The target is small ribosomal subunit protein uS4 from Methanospirillum hungatei JF-1: MGYPGKNHKQYQTPKRPFELSRIEEETRLVIEYGLRNKREVWIAKGALRKYRKAAREIIALQSTGSEQARVERKKDELIGSLQRSGMLSENADIDDVLALKVEQQLDRRLQTQVYRRGFARSPKQARQFITHGHIAIGGRRVTIPGYTVSAKEQEEISYAGSSPLVSDIHSERQRIAKVGR

The starting design is a 94-residue minibinder: SREEDEKNFRSAELIYESFRDLAEFAREVVEEDDPELEEEIKERYEVLVSLFEYLLKDGQLSPAQRREARRMYREGVRYYRAYLRAKAEYERRR

The site is largely helical and rich in arginine and lysine. The binder's first helix lies against target Asn37, Lys38, Arg39 and Trp42, while its second runs from target Lys53 and Arg49 to Glu19 and Arg16. All structures here are computed, so every effect on binding is a prediction rather than a measurement.

## Glu17Trp and Ser50Gln

In the Glu17Trp/Ser50Gln mutant, the predicted interaction with the target is greatly weakened. Binder Glu17 only grazes target Lys38, and binder Ser50 has no lasting partner, yet the mutant cannot be placed reliably. The old contacts don't explain this, and the starting design stays.

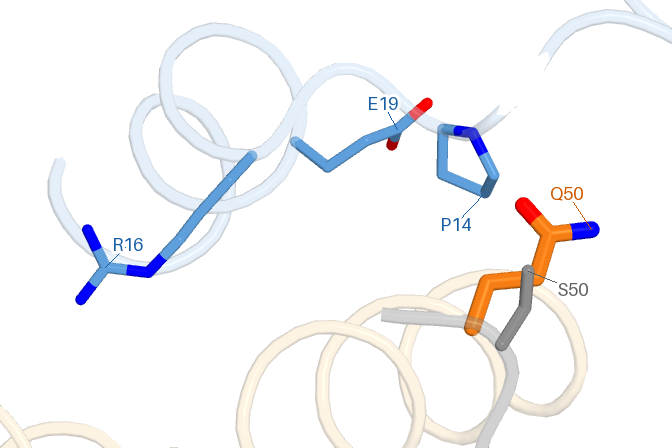
Ser50Gln, with the old side chain gray, the new one orange, and target Pro14, Arg16 and Glu19 blue. Here and below, any dashes link polar atoms that lie close in one sampled model; the text counts only contacts that most of the models share.

## Asp21His and Tyr54Asp

After Asp21His and Tyr54Asp, modelled binding deteriorates sharply. Binder Asp21 rests against target Asn37, Lys38 and Trp42 and hydrogen-bonds to the Lys38 backbone, while binder Tyr54 leans on target Arg16. No convincing complex emerges, and either replacement could be responsible.

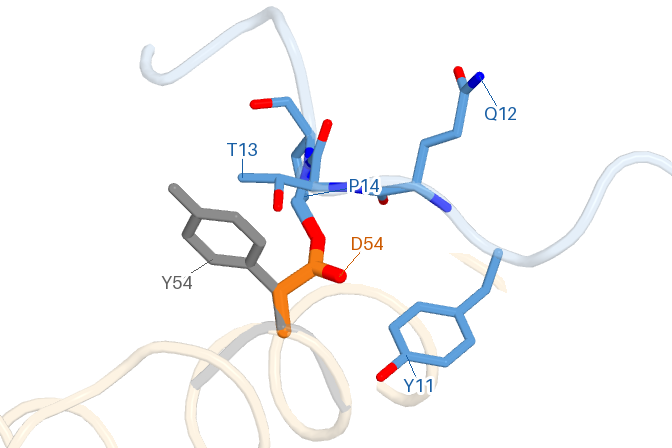
Tyr54Asp, with the old binder overlaid on the new pose, near target Tyr11, Gln12, Thr13 and Pro14.

## Val47Asn

Consider Val47Asn. Relative to the running best, predicted affinity is raised substantially. Valine simply rests on target Glu19; asparagine also hydrogen-bonds to it and reaches target Lys15 as the binder shifts. A polar side chain probably suits this charged neighbour better. This mutant becomes the running best.

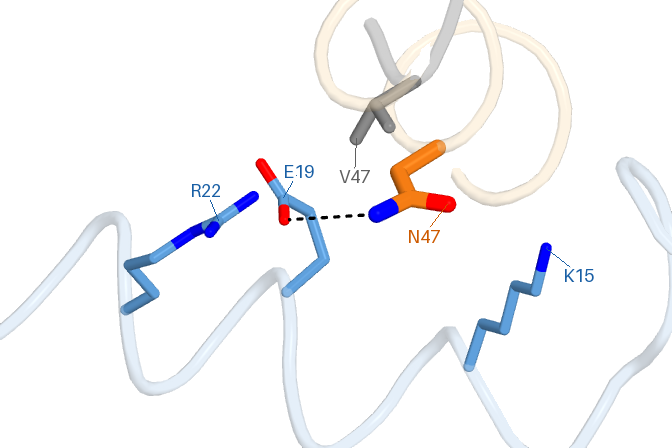
Val47Asn beside target Lys15, Glu19 and Arg22.

## Asp34Glu

Per the model, Asp34Glu probably leaves recognition of the target intact. This loop residue gives up its salt bridge to target Arg49, but binder Glu40 gains one, which may compensate. The mutation is not kept.

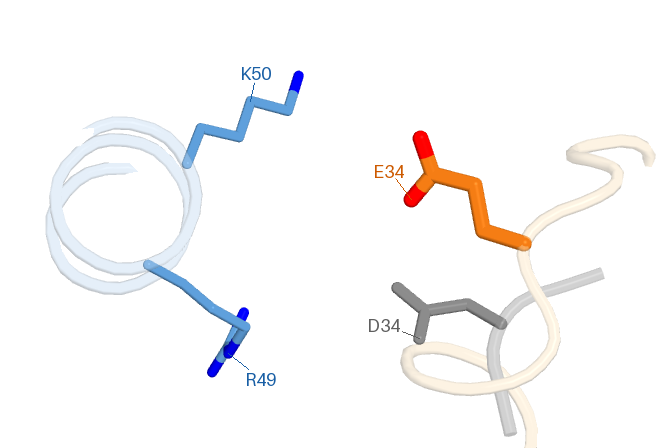
Asp34Glu with target Arg49 and Lys50.

## Ser18Gln and Glu24Asp

The pair Ser18Gln and Glu24Asp is worth a look, because it severely impairs predicted binding. Binder Ser18 hydrogen-bonds to target Lys38, and binder Glu24 engages target Arg36, Asn37 and Arg39. The mutant has no dependable placement. Changing side-chain length may spoil these contacts, though the two effects cannot be separated.

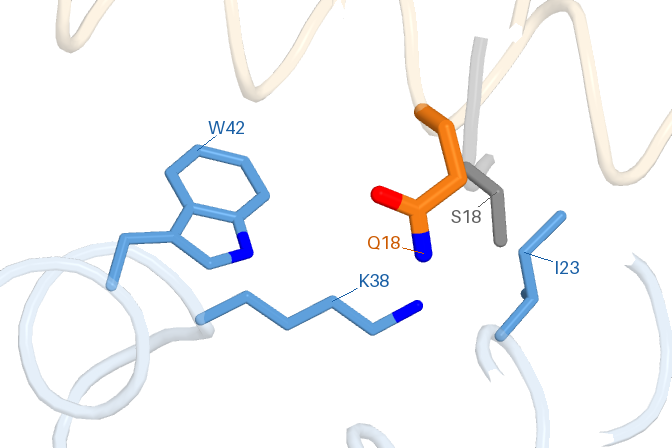
Ser18Gln with target Ile23, Lys38 and Trp42.

## Glu4Gln and Glu32Gln

In the Glu4Gln/Glu32Gln mutant, the computed interaction is preserved. Neither position holds a stable contact with the target before or after, which plausibly makes their charges dispensable here. The running best is unchanged.

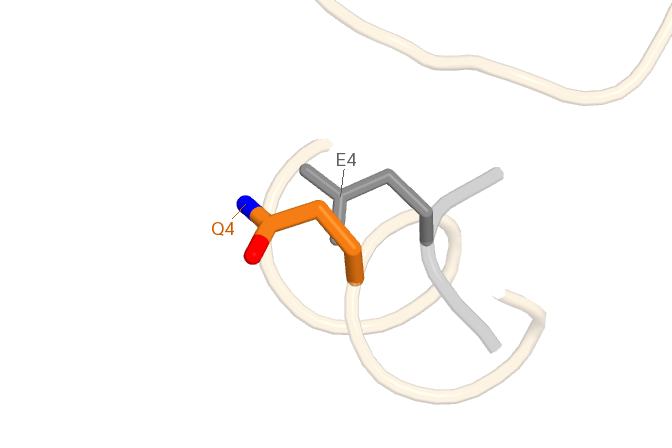
Glu4Gln, with no target residue close enough to draw.

## Leu22Lys

After Leu22Lys, predicted binding remains comparable. Lysine lies against target Trp42 as leucine does, presumably through its hydrocarbon stem. The binder shifts, losing hydrogen bonds to target Lys38 and gaining one to target Arg16. Leucine stays.

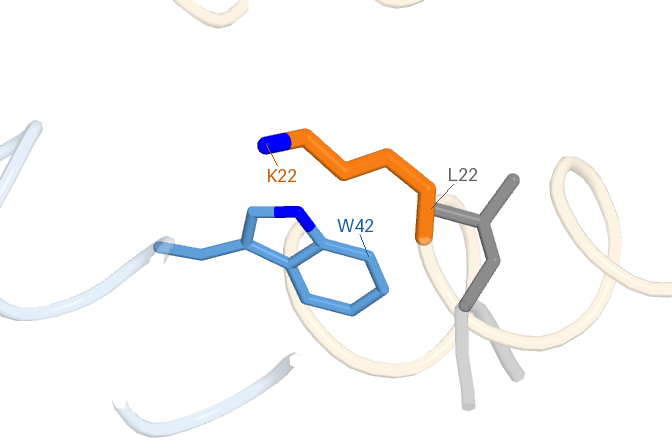
Leu22Lys beside target Trp42.

## Glu28Asp

Consider Glu28Asp. Against the running best, expected affinity is slightly raised. The shorter acid keeps the salt bridge to target Arg39 but no longer lies along it, and binder Phe25 gains contact with target Ile43. These changes offer no clear cause for so small a gain. Asp28 is carried forward.

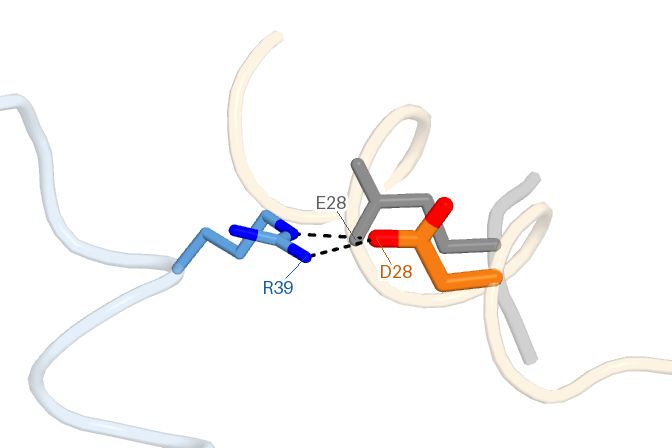
Glu28Asp beside target Arg39.

## Leu14Met and Ser18Ile

Per the model, Leu14Met with Ser18Ile probably leaves recognition intact. Both new side chains touch target Ile23, and isoleucine replaces serine's hydrogen bond to target Lys38 with nonpolar contact. As the binder moves, its Asp21 loses contacts, perhaps offset by new ones at target Arg16. Neither mutation is kept.

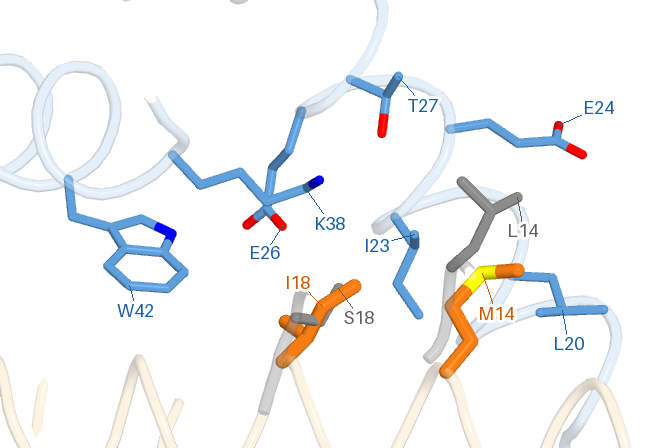
Ser18Ile and Leu14Met with target residues including Ile23, Thr27, Lys38 and Trp42.

## Glu17Asp and Glu24Leu

Glu17Asp with Glu24Leu deserves attention, because it greatly impairs modelled binding. Binder position 17 skims target Lys38 either way. Leucine at 24, however, forfeits the salt bridge to target Arg36 and the hydrogen bond to target Asn37, and the binder shifts. That loss seems the likelier cause, although it is not tested alone.

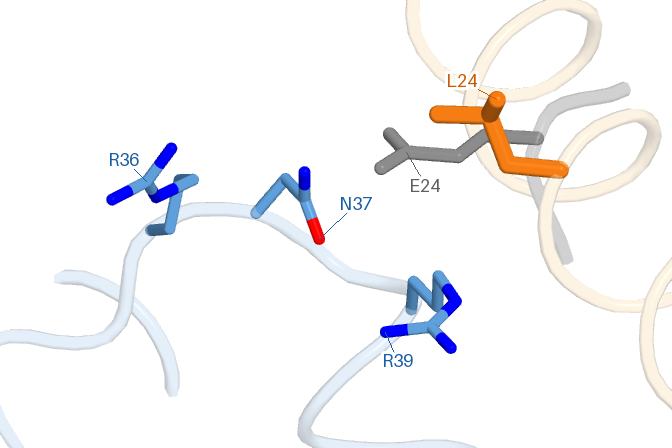
Glu24Leu with target Arg36, Asn37 and Arg39.

## Phe25Tyr and Arg44Asp

In the Phe25Tyr/Arg44Asp mutant, the predicted interaction is much weaker. The ring at binder position 25 keeps its neighbours. Binder Arg44, despite nearby positive charges, pairs with target Glu26 and lies against target Arg22 and Trp42. Aspartate offers only a salt bridge to that Arg22, suggesting that arginine's reach matters.

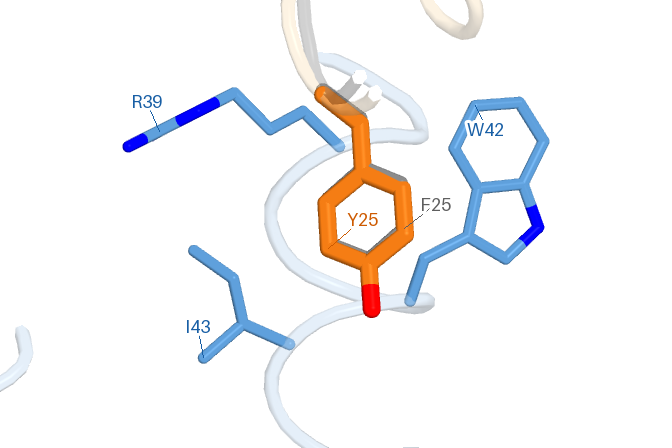
Phe25Tyr with target Arg39, Trp42 and Ile43.

## Phe25Tyr

After Phe25Tyr alone, computed binding remains comparable. Either ring sits against target Arg39, Trp42 and Ile43. This points to Arg44Asp as the source of the previous mutant's drop. The running best keeps phenylalanine.

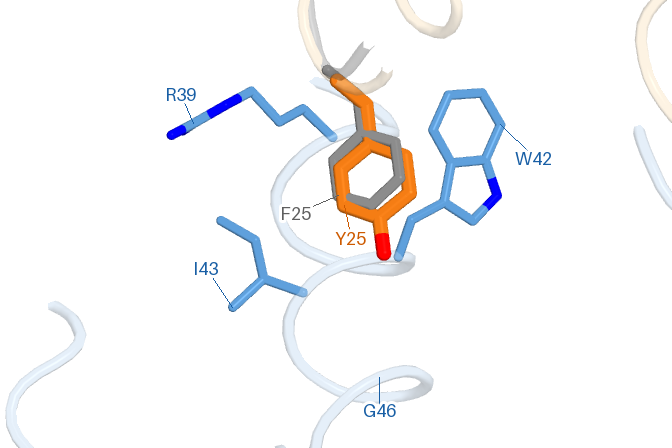
Phe25Tyr with target Arg39, Trp42, Ile43 and Gly46.

## Asp21Thr

Consider Asp21Thr. Relative to the running best, predicted affinity is lowered drastically. Binder Asp21 makes both a backbone hydrogen bond and a salt bridge with target Lys38, and with threonine the binder finds no reliable position. A neutral, branched side chain apparently cannot stand in for the carboxylate.

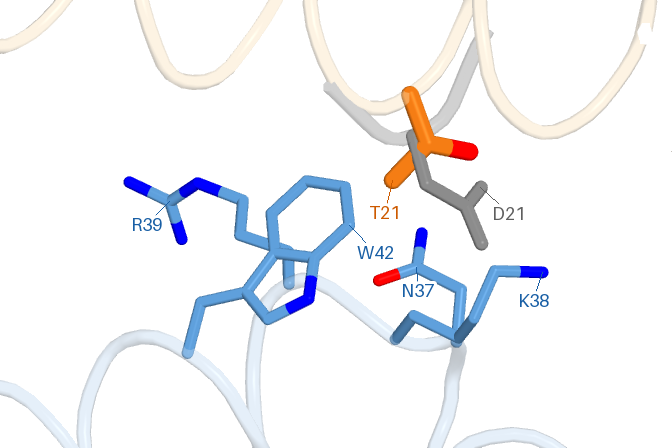
Asp21Thr with target Asn37, Lys38, Arg39 and Trp42.

## Phe25Tyr and Asn47Ser

Per the model, Phe25Tyr with Asn47Ser probably enhances recognition slightly. Serine keeps the hydrogen bond to target Glu19, and tyrosine touches target Trp42 and Ile43. Salt bridges rearrange, with binder Glu43 gaining target Arg22 and binder Arg44 gaining target Glu19. Since tyrosine alone is neutral, serine or the combination likely supplies the gain. Both are carried forward.

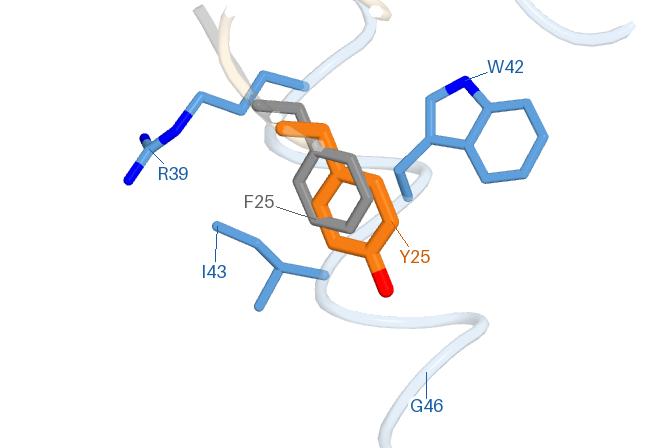
Phe25Tyr near target Arg39, Trp42, Ile43 and Gly46.

## Tyr73Arg

Tyr73Arg is worth a look, because it doesn't move predicted binding despite adding a charge. This position on the binder's third helix has no persistent target contact with either side chain. The mutation is set aside.

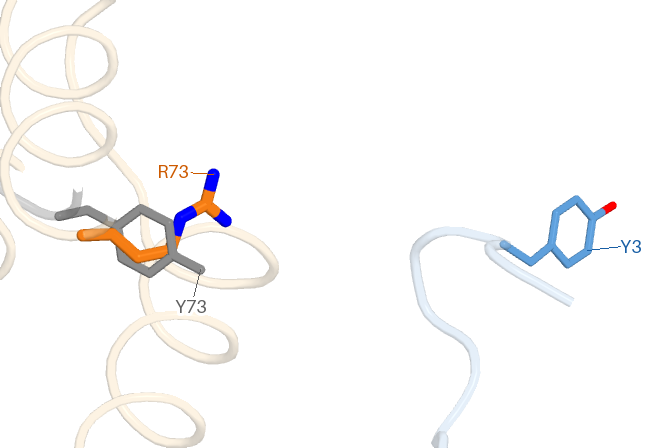
Tyr73Arg with target Tyr3.

## Asp28Glu

In the Asp28Glu mutant, the modelled interaction is preserved. Both acids form the salt bridge to target Arg39, so aspartate's earlier edge appears marginal or dependent on its surroundings. Asp28 stays.

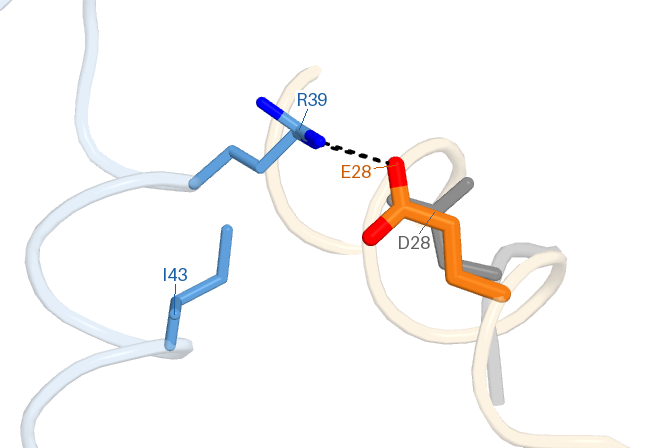
Asp28Glu with target Arg39 and Ile43.

## Ser47Val and Arg81Asn

After Ser47Val and Arg81Asn, predicted binding deteriorates. Valine still touches target Glu19 but loses the hydrogen bond, the binder shifts, and its Asn81 newly meets target Pro4. The result fits a polar preference at binder position 47, though Arg81Asn may contribute. Neither is kept.

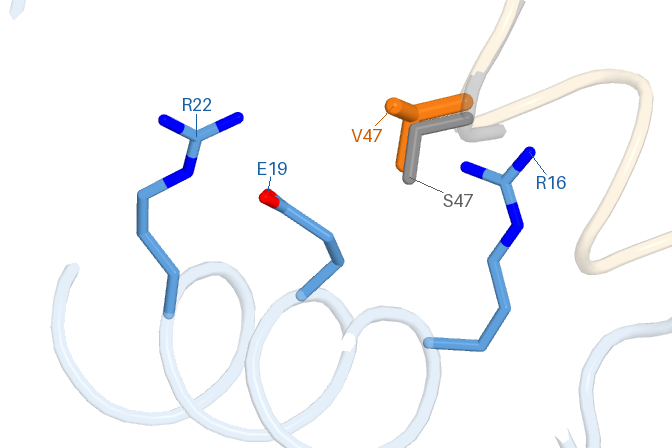
Ser47Val with target Arg16, Glu19 and Arg22.

## Leu22Ile and Glu43Leu

Consider Leu22Ile with Glu43Leu. Relative to the running best, computed affinity is lowered. Binder Ile22 retains contact with target Trp42, but binder Leu43 cannot form the salt bridge to target Arg22, and the pose changes. The lost charge or isoleucine's branching could be responsible, and both mutations are dropped.

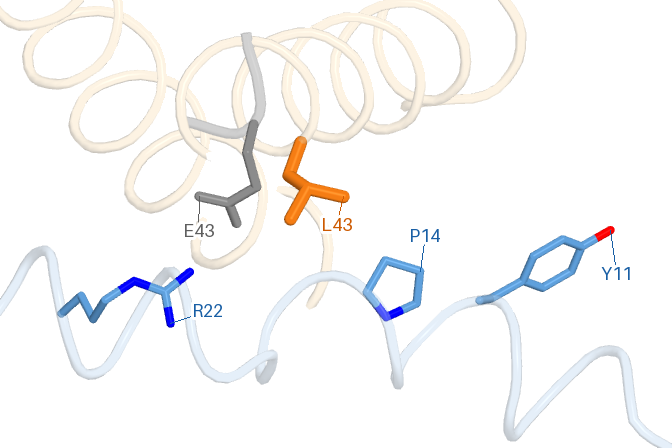
Glu43Leu with target Tyr11, Pro14 and Arg22.

## What the target wants

The best design overall carries Phe25Tyr, Glu28Asp and Val47Ser, and is predicted to bind far better than the start: SREEDEKNFRSAELIYESFRDLAEYARDVVEEDDPELEEEIKERYESLVSLFEYLLKDGQLSPAQRREARRMYREGVRYYRAYLRAKAEYERRR

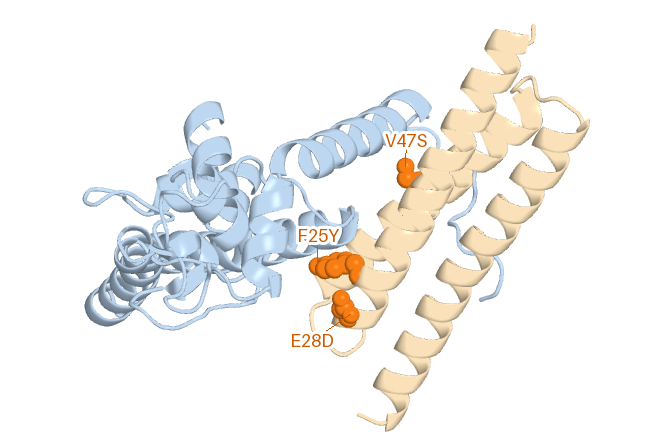
The final complex, with the target pale blue, the binder pale orange, and side chains that differ from the start as orange spheres.

The predictions favor a small hydrogen-bonding residue, serine or asparagine, at binder position 47 opposite target Glu19. Replacing valine there gives the only large gain. They also favor binder Asp21 against target Lys38 and, on evidence from paired mutations, binder Glu24 beside target Asn37 and binder Arg44 reaching target Glu26 and Trp42.

Other binder positions allow some choice. Phenylalanine or tyrosine at 25 covers target Trp42, either acid at 28 pairs with target Arg39, and position 22 accepts leucine or lysine. Binder Leu48 and Leu51 supply nonpolar contact around target Ile23 and Leu20, although neither is varied.

The changes to avoid, by these predictions, are replacing the binder's Asp21, shortening its Arg44 to aspartate, and probably putting hydrophobic residues at 24, 43 or 47. Acids suit much of this basic surface, but each side chain also needs the reach and hydrogen bonding that its own target neighbours call for.